# Reshaping a nanobody against a bacterial ester cyclase

An aspartate in a surface loop of a bacterial ester cyclase lay at the centre of the site studied here, with a nanobody (VHH) gathered around it. All structures and binding outcomes below were computed, not measured.

Target sequence: MAADQHEALIRAYIDEVFNGHRVKALEKYWDEDLTSHWLGMETIHGLPAWRAAMEGFFAAFPDAAYTLDDMFFAGDRGVWRGHWQATQQGDWQGIAASGRNVTWTVIIIGRFAGGKLREDWVELDRLGLFQQLGCIPTGS

Starting nanobody: QVQLQESGGGLVQAGGSLRLSCAASGNTDGLYIMGWYRQAPGKEREFVAAINSDGRPGYADSVKGRFTISRDNAKNTVYLQMNSLKPEDTAVYYCASRSNDYWGQGTQVTVSS

The predicted pose of the binder on its target:
Amino acid sequence: MAADQHEALIRAYIDEVFNGHRVKALEKYWDEDLTSHWLGMETIHGLPAWRAAMEGFFAAFPDAAYTLDDMFFAGDRGVWRGHWQATQQGDWQGIAASGRNVTWTVIIIGRFAGGKLREDWVELDRLGLFQQLGCIPTGS
Amino acid sequence: QVQLQESGGGLVQAGGSLRLSCAASGNTDGLYIMGWYRQAPGKEREFVAAINSDGRPGYADSVKGRFTISRDNAKNTVYLQMNSLKPEDTAVYYCASRSNDYWGQGTQVTVSS
């Protein structure tokens, strides 16, 4: 799959899932046997577990909005860098609902196979996010 | 470019109801998540409700069971039905598309005791 096809796939994924919260659409973009790696967290295996994680995220952050800041593609790999803005209205990853407005950066490296995402690595500003959520002392 | 225009605000007694509308005009193709936010004098703006293009809603805990967000995609309009209103709901209510950073000018809701 050419790099321009991978870019088109990721742009559609961002629009429909990240910004549309259409979790049922995940099968358009992801292989059933996917792997999603999150530093310091349990690796997510398979589309059912990934769908549940995304449902949980959007339930906790019903106004979550993603801004794409940069992207590039090479071979079977792609990178998209951006940031989220959201208000925490539900419990998420063991963090009680805070009602706080939060923003955080994320870099995702994806691996493509068969015209879909097969694997990704998610790196985010977890310290900044948890400070805004009131879980860690701020900025000092 | 998108313009968001709120309407339906006003003065209502506690326990009453209001229905807010948010009409979108311009290039509306990117209006996936639409939301309502409110700001009372001297307070930070807070989330009220959001709805995706399929009609899946989300609410702040303070309004669950009293407020209902809905949308009519054919009219590019989002609604907020506010029931069992309380004086604490007094605020300027803003319609927004957060992914594009589009905000309306706001409509005043005043709930008297």

Numbering runs sequentially along each chain, not by an antibody scheme. The aspartate, target Asp63, touched binder Tyr37, Phe47, Ala50 and Arg98. Nearby, binder Tyr32 and Ile33 in CDR1 lay against the target stretch from Asp15 to His21, while CDR2 reached target Gly20, Arg22 and Glu55. Every change was made in the binder, and each mutant was built on and compared with the incumbent, the best design so far.

## Asp54Gly/Arg98Lys

Once Asp54Gly/Arg98Lys was adopted, the binder was predicted to bind far more loosely. Asp54 in CDR2 had formed a salt bridge with target Arg22. Arg98 in CDR3 had formed one with target Asp63 and hydrogen-bonded to target Thr87 and Asn101. The mutant had no reliable placement, so neither change could be singled out.

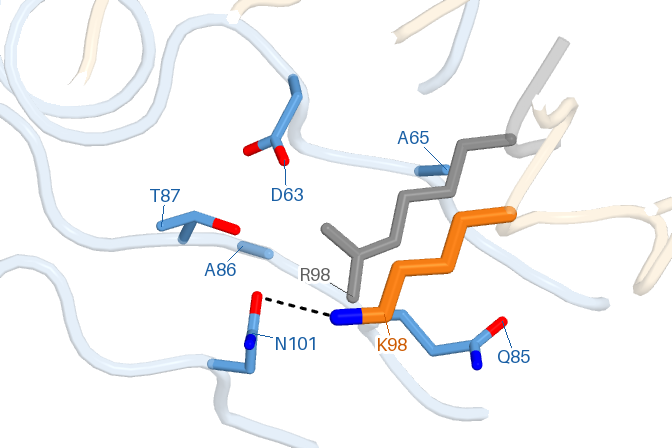
Arg98Lys near target Asp63, Thr87 and Asn101, with the old side chain gray, the new one orange and target residues blue. Only one of the repeated predictions is pictured each time, with dashes for its possible hydrogen bonds; only those that persist from model to model count as bonds in the text.

## Asn52Ser/Pro57Thr

The predicted affinity conferred by Asn52Ser/Pro57Thr trailed the incumbent's by a wide margin. In CDR2, Asn52 had hydrogen-bonded to the backbone of target Gly20, while Pro57 made no lasting contact. Serine is shorter than asparagine and threonine more flexible than proline, but with no dependable pose the cause stayed unclear.

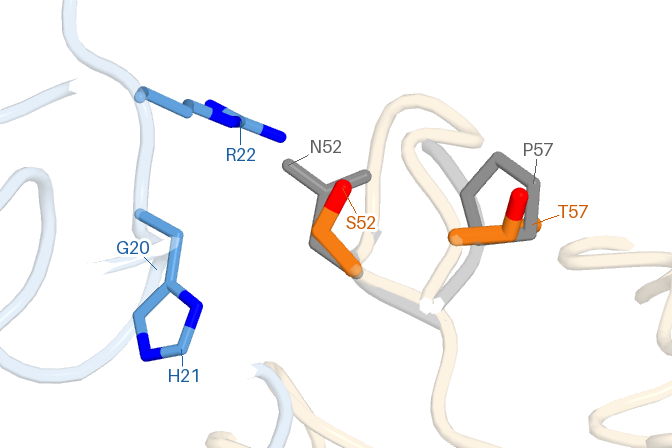
Asn52Ser/Pro57Thr laid onto the earlier pose, beside target Gly20, His21 and Arg22.

## Tyr32Thr/Gly58Val/Arg98Gly

For Tyr32Thr/Gly58Val/Arg98Gly, predicted binding was greatly weakened, and no convincing complex formed. Binder Tyr32 had rested on target Asp15, Asn19 and Gly20, and Gly58 in CDR2 had only grazed target Pro62. Losing both the ring and the positive charge facing target Asp63 plausibly stripped support from separate parts of the interface.

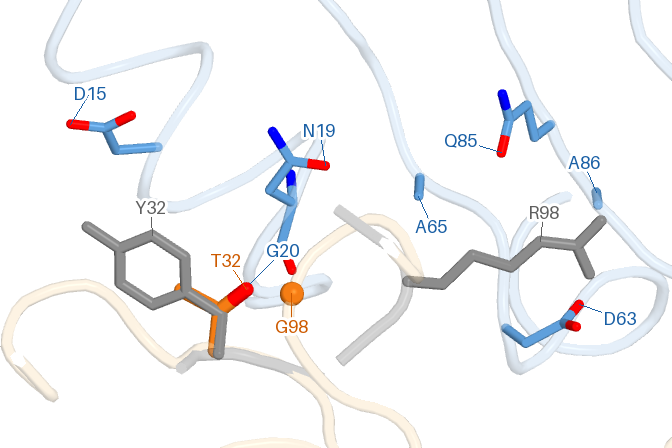
Arg98Gly and Tyr32Thr laid onto the earlier pose, with target Asp15, Asn19, Asp63 and Gln85.

## Asp54Glu/Arg56Val

When Asp54Glu/Arg56Val was applied, predicted binding went down sharply and the pose became uncertain. Glutamate kept the charge that had faced target Arg22, on a longer arm. Valine could not replace the salt bridge from binder Arg56 in CDR2 to target Glu55, which may have contributed.

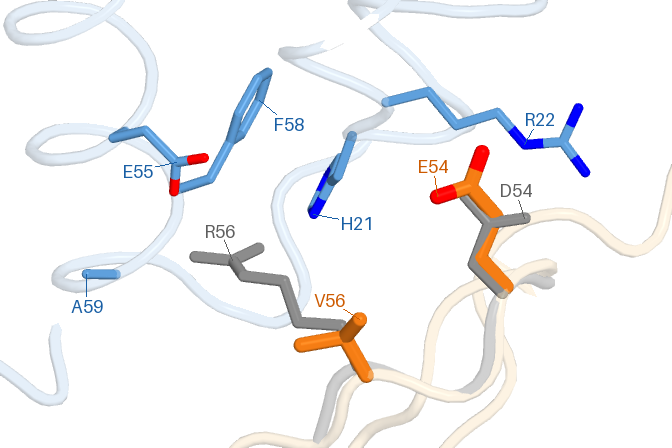
Arg56Val and Asp54Glu laid onto the earlier pose, near target Arg22, Glu55 and Phe58.

## Tyr32Glu/Ala50Lys/Ser53Glu

Introducing Tyr32Glu/Ala50Lys/Ser53Glu gave much looser predicted binding, with no trustworthy pose. Glutamate replaced a ring that had lain beside acidic target Asp15, and also the CDR2 serine that had hydrogen-bonded to target Arg22. Lysine at binder position 50 complemented target Asp63 in charge, but may have been too long for the space alanine had filled.

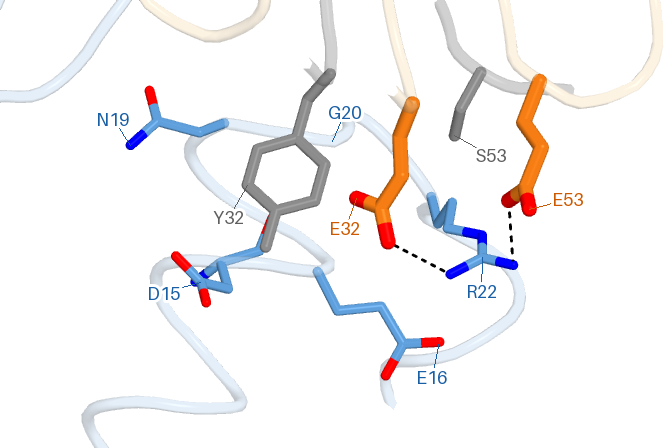
Tyr32Glu and Ser53Glu with target Asp15, Glu16, Asn19 and Arg22.

## Arg98Tyr/Ser99Trp

With Arg98Tyr/Ser99Trp, modelled recognition of the target deteriorated severely, leaving no clear placement. Tyrosine could not supply the charge that had paired with target Asp63. Tryptophan added a large ring where the small Ser99 of CDR3 had touched target Asn19. Lost charge, crowding or both could have been responsible.

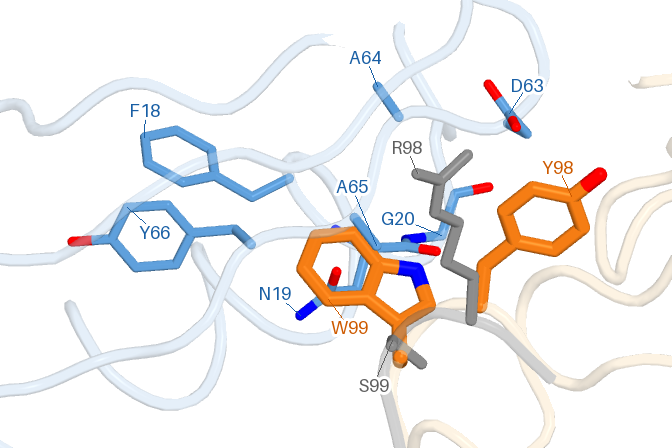
Arg98Tyr/Ser99Trp laid onto the earlier pose, near target Asn19, Asp63 and Ala65.

## Tyr32Arg/Asn52Met

The Tyr32Arg/Asn52Met mutant was predicted to hold the target far more loosely and could not be placed with confidence. Arginine traded the flat ring over target Asn19 and Gly20 for a flexible, charged chain. Methionine could not donate the hydrogen bond that binder Asn52 had made to the Gly20 backbone, so both changes probably disturbed the same patch.

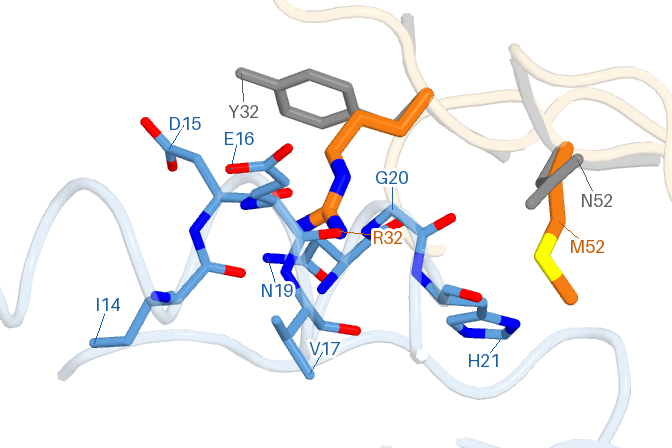
Tyr32Arg/Asn52Met laid onto the earlier pose, beside target Asp15, Asn19, Gly20 and His21.

## Tyr32Phe/Pro57Thr/Arg98Lys

The predicted affinity of Tyr32Phe/Pro57Thr/Arg98Lys exceeded the incumbent's, and this mutant took its place. Binder Phe32 covered target Asp15, Asn19 and Gly20 as tyrosine had, and Thr57 stayed clear of the target. Lys98 gave up the hydrogen bond to target Thr87 but kept the one to Asn101, the Asp63 salt bridge and the packing against Ala65 and Gln85.

Elsewhere, binder Arg56 gained a hydrogen bond to the backbone of target Glu55 and contact with Phe58, while binder Ser53 lost its bond to target Arg22. The benefit could not be assigned to one change. Lys98 and Thr57 had each appeared in a much weaker mutant, so their company evidently mattered.

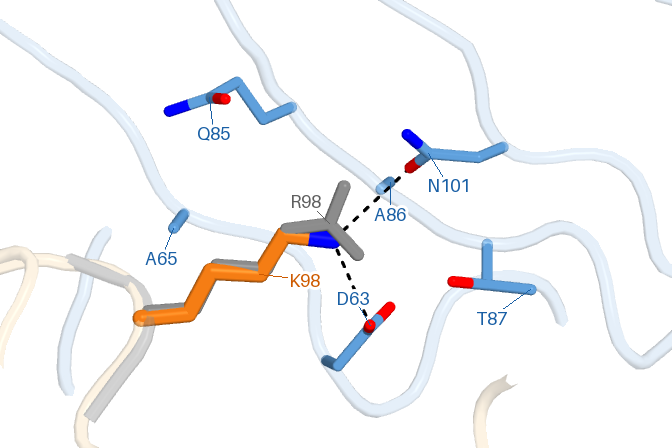
Arg98Lys among target Asp63, Ala65, Gln85, Thr87 and Asn101.

## Ile33Phe/Arg56Lys

Binding of Ile33Phe/Arg56Lys was predicted to be much weaker than the incumbent's, and no firm pose emerged. Phenylalanine added bulk where binder Ile33 had met target His21. Lysine kept the positive charge but lacked arginine's broad, flat tip, which may have helped it engage target Glu55 and Phe58 together.

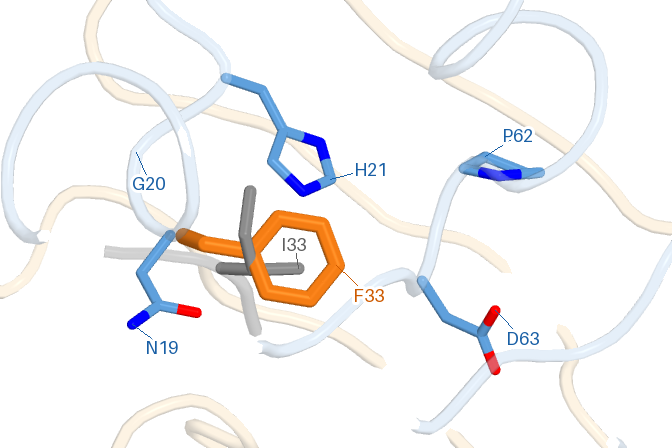
Ile33Phe near target Asn19, His21 and Asp63.

## Asn52Ser/Asp54Gly

When Asn52Ser/Asp54Gly was applied, predicted binding went up, and both changes were carried forward. Binder Ser52 kept a hydrogen bond to the backbone of target Gly20 and packed against Gly20 and His21, though asparagine's bond to the His21 backbone was gone. Gly54 gave up the salt bridge with target Arg22 and instead bonded to Gly20, backbone to backbone.

Binder Ile33 gained contact with target Asn19, Asp63 and Ala65, while Phe32 left Asp15 and Gly20. Smaller side chains probably let CDR2 settle closer to the target backbone. Both changes had featured in poor mutants earlier, again pointing to context.

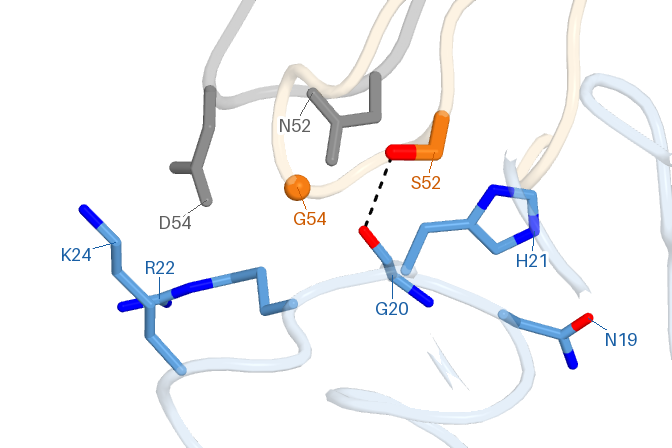
Asn52Ser/Asp54Gly beside target Gly20, His21 and Arg22.

## Ser53Leu/Gly58Phe

Introducing Ser53Leu/Gly58Phe led to far looser predicted binding and an unresolved pose. Binder Ser53 had only brushed target Asp15, Asn19 and Gly20, and Gly58 had scarcely reached target Pro62. Such light contact need not mean spare room, and the larger hydrophobic side chains may have crowded or distorted CDR2.

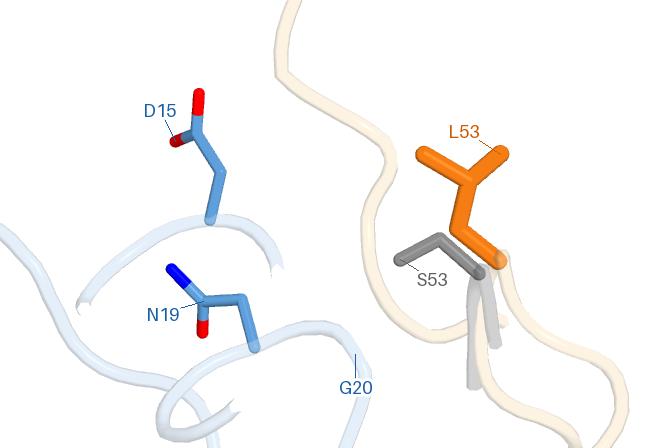
Ser53Leu laid onto the earlier pose, near target Asp15, Asn19 and Gly20.

## Phe32Leu/Ala50Asn/Asp101His

Predicted recognition deteriorated markedly with Phe32Leu/Ala50Asn/Asp101His, which found no credible placement. Leucine removed the ring lying on target Asn19, and binder Asp101 in CDR3 had made only glancing contact with target Gln85. Asparagine at position 50, like lysine before it, may have been too large to sit against target Asp63.

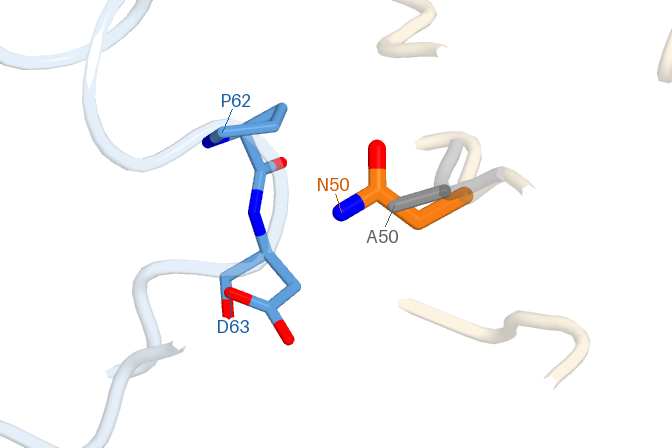
Ala50Asn laid onto the earlier pose, next to target Pro62 and Asp63.

## Phe32Tyr/Ile33Tyr

Once Phe32Tyr/Ile33Tyr was adopted, the binder was expected to bind far more loosely, and its position was uncertain. Tyrosine at 32, beside target Asn19, had been accommodated in the starting design. Suspicion therefore fell more on position 33, where a ring had to fit the space isoleucine occupied among target Asn19, His21, Asp63 and Ala65.

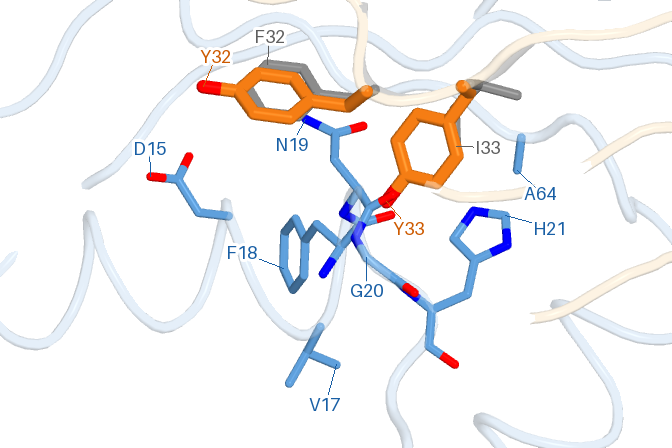
Ile33Tyr and Phe32Tyr laid onto the earlier pose, with target Asp15, Asn19, Gly20 and His21.

## Ile33Leu/Ser52Gln

The computed affinity of Ile33Leu/Ser52Gln fell well short of the incumbent's, with no reliable pose. Leucine matched isoleucine in size but branched at a different carbon, which may have altered the fit against target His21. Glutamine put a longer chain where binder Ser52 had nestled against target Gly20.

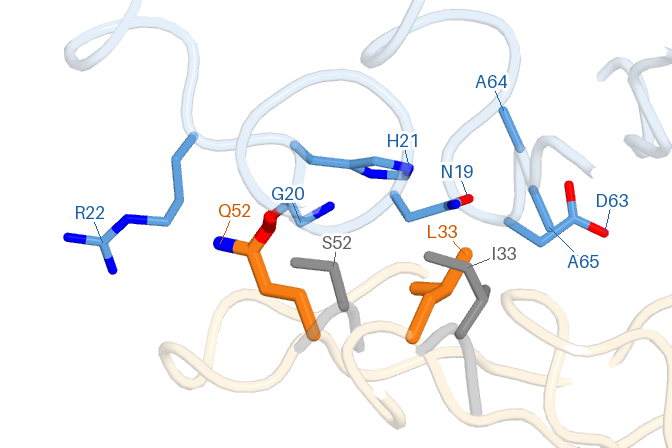
Ile33Leu/Ser52Gln near target Gly20, His21, Asp63 and Ala65.

## Ile33Val/Ala50Phe/Ser99Thr

For Ile33Val/Ala50Phe/Ser99Thr, the prediction was greatly weakened binding without a well-defined complex. Valine shortened a well-packed side chain, and threonine enlarged one that had just skimmed target Ala65 and Thr67. The most drastic change put a ring in place of the methyl group against target Asp63, making crowding there a reasonable guess.

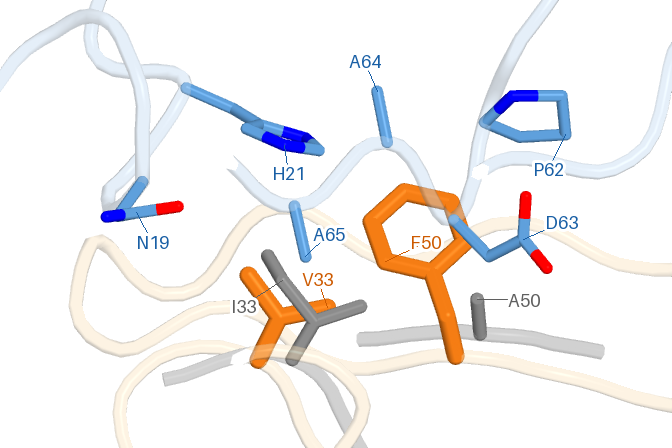
Ile33Val and Ala50Phe with target His21, Pro62, Asp63 and Ala65.

## Arg56Glu/Lys98Gly

With Arg56Glu/Lys98Gly applied, predicted binding dropped steeply and no dependable pose remained. Glutamate set a negative charge opposite target Glu55. Glycine removed the salt bridge to target Asp63, the hydrogen bond to Asn101 and the packing along Ala65, Gln85 and Ala86. Losing the partners of both target acids was the likely cause.

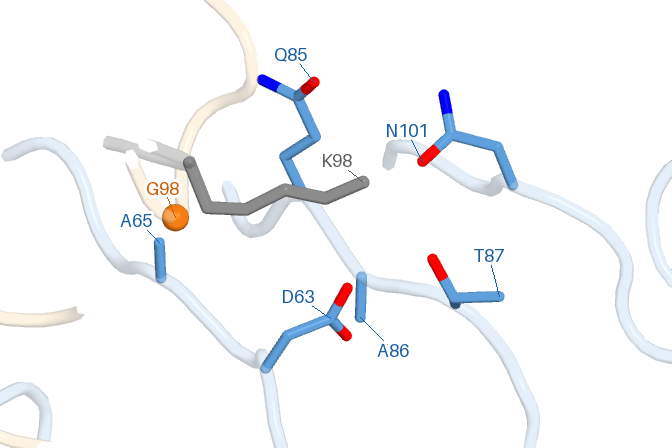
Lys98Gly laid onto the earlier pose, facing target Asp63, Gln85 and Asn101.

## Phe32Arg/Lys98Thr

Introducing Phe32Arg/Lys98Thr gave looser predicted binding. The nanobody adopted a different pose, in which its Arg32 formed a salt bridge with target Glu32 and its Thr98 hydrogen-bonded to target Arg51. These new pairings apparently did not make up for leaving the site around target Asn19 and Asp63.

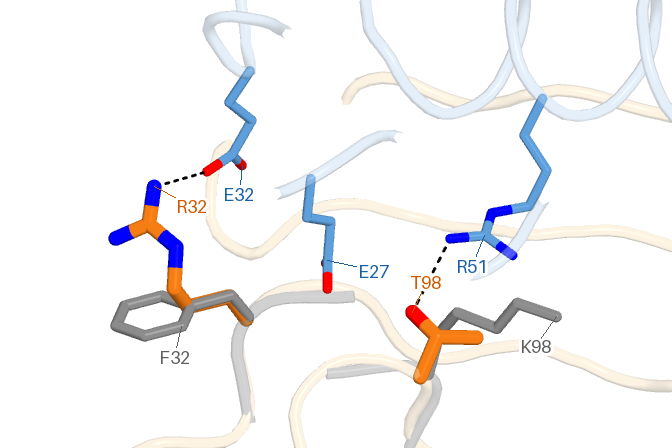
Lys98Thr and Phe32Arg, with the old binder laid onto the new pose, near target Glu27, Glu32 and Arg51.

## Ser99Gly/Asp101Gly

With Ser99Gly/Asp101Gly, predicted recognition improved, and the mutant became the incumbent. Neither CDR3 residue had done more than graze the target. Binder Gly99 now hydrogen-bonded through its backbone to target Gln85, while Gly101 made no lasting contact. Glycine's freedom may have let the loop reach this arrangement, though the changes were not tested apart.

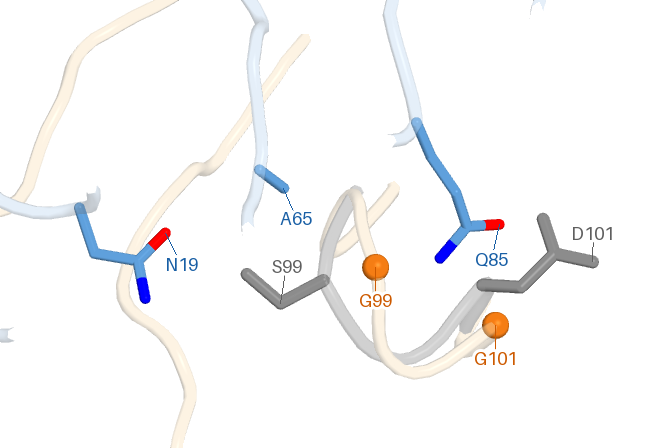
Ser99Gly/Asp101Gly near target Asn19, Ala65 and Gln85.

## The resulting design

The best design overall carried Tyr32Phe/Asn52Ser/Asp54Gly/Pro57Thr/Arg98Lys/Ser99Gly/Asp101Gly. It was predicted to bind far better than the starting nanobody, with a confidently modelled interface.

Its sequence: QVQLQESGGGLVQAGGSLRLSCAASGNTDGLFIMGWYRQAPGKEREFVAAISSGGRTGYADSVKGRFTISRDNAKNTVYLQMNSLKPEDTAVYYCASKGNGYWGQGTQVTVSS

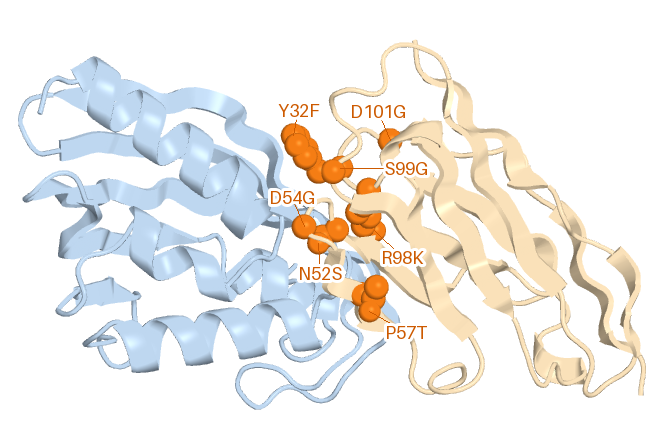
The whole final complex, with the target pale blue, the binder pale orange and side chains that differ from the start as orange spheres.

## What the predictions favored

The predictions favored a binder that enclosed target Asp63, with a long, positive side chain at position 98 and a small alanine at 50. Lysine served at 98 in the best design, and arginine also made the salt bridge. Framework Tyr37 hydrogen-bonded to the same aspartate, and Phe47 covered target Pro62, Asp63, Thr87 and Gln89, although neither was varied. Binder Arg56 paired with target Glu55 while resting on His21 and Phe58.

Along target Asn19 to His21, the preference was for phenylalanine at binder position 32, isoleucine at 33 and a compact CDR2 of Ser52, Ser53 and Gly54, bonding to the target backbone. The salt bridge to target Arg22 was dispensable in that setting. In CDR3, glycines at 99 and 101 were favored together, with a backbone bond from Gly99 to target Gln85.

The predictions argued against added bulk at binder positions 33, 50, 52, 53, 58 and 99, against losing the ring at 32 or the charge at 98, and against replacing Arg56. Because every mutant combined changes, these preferences applied most securely to the combinations in which they appeared.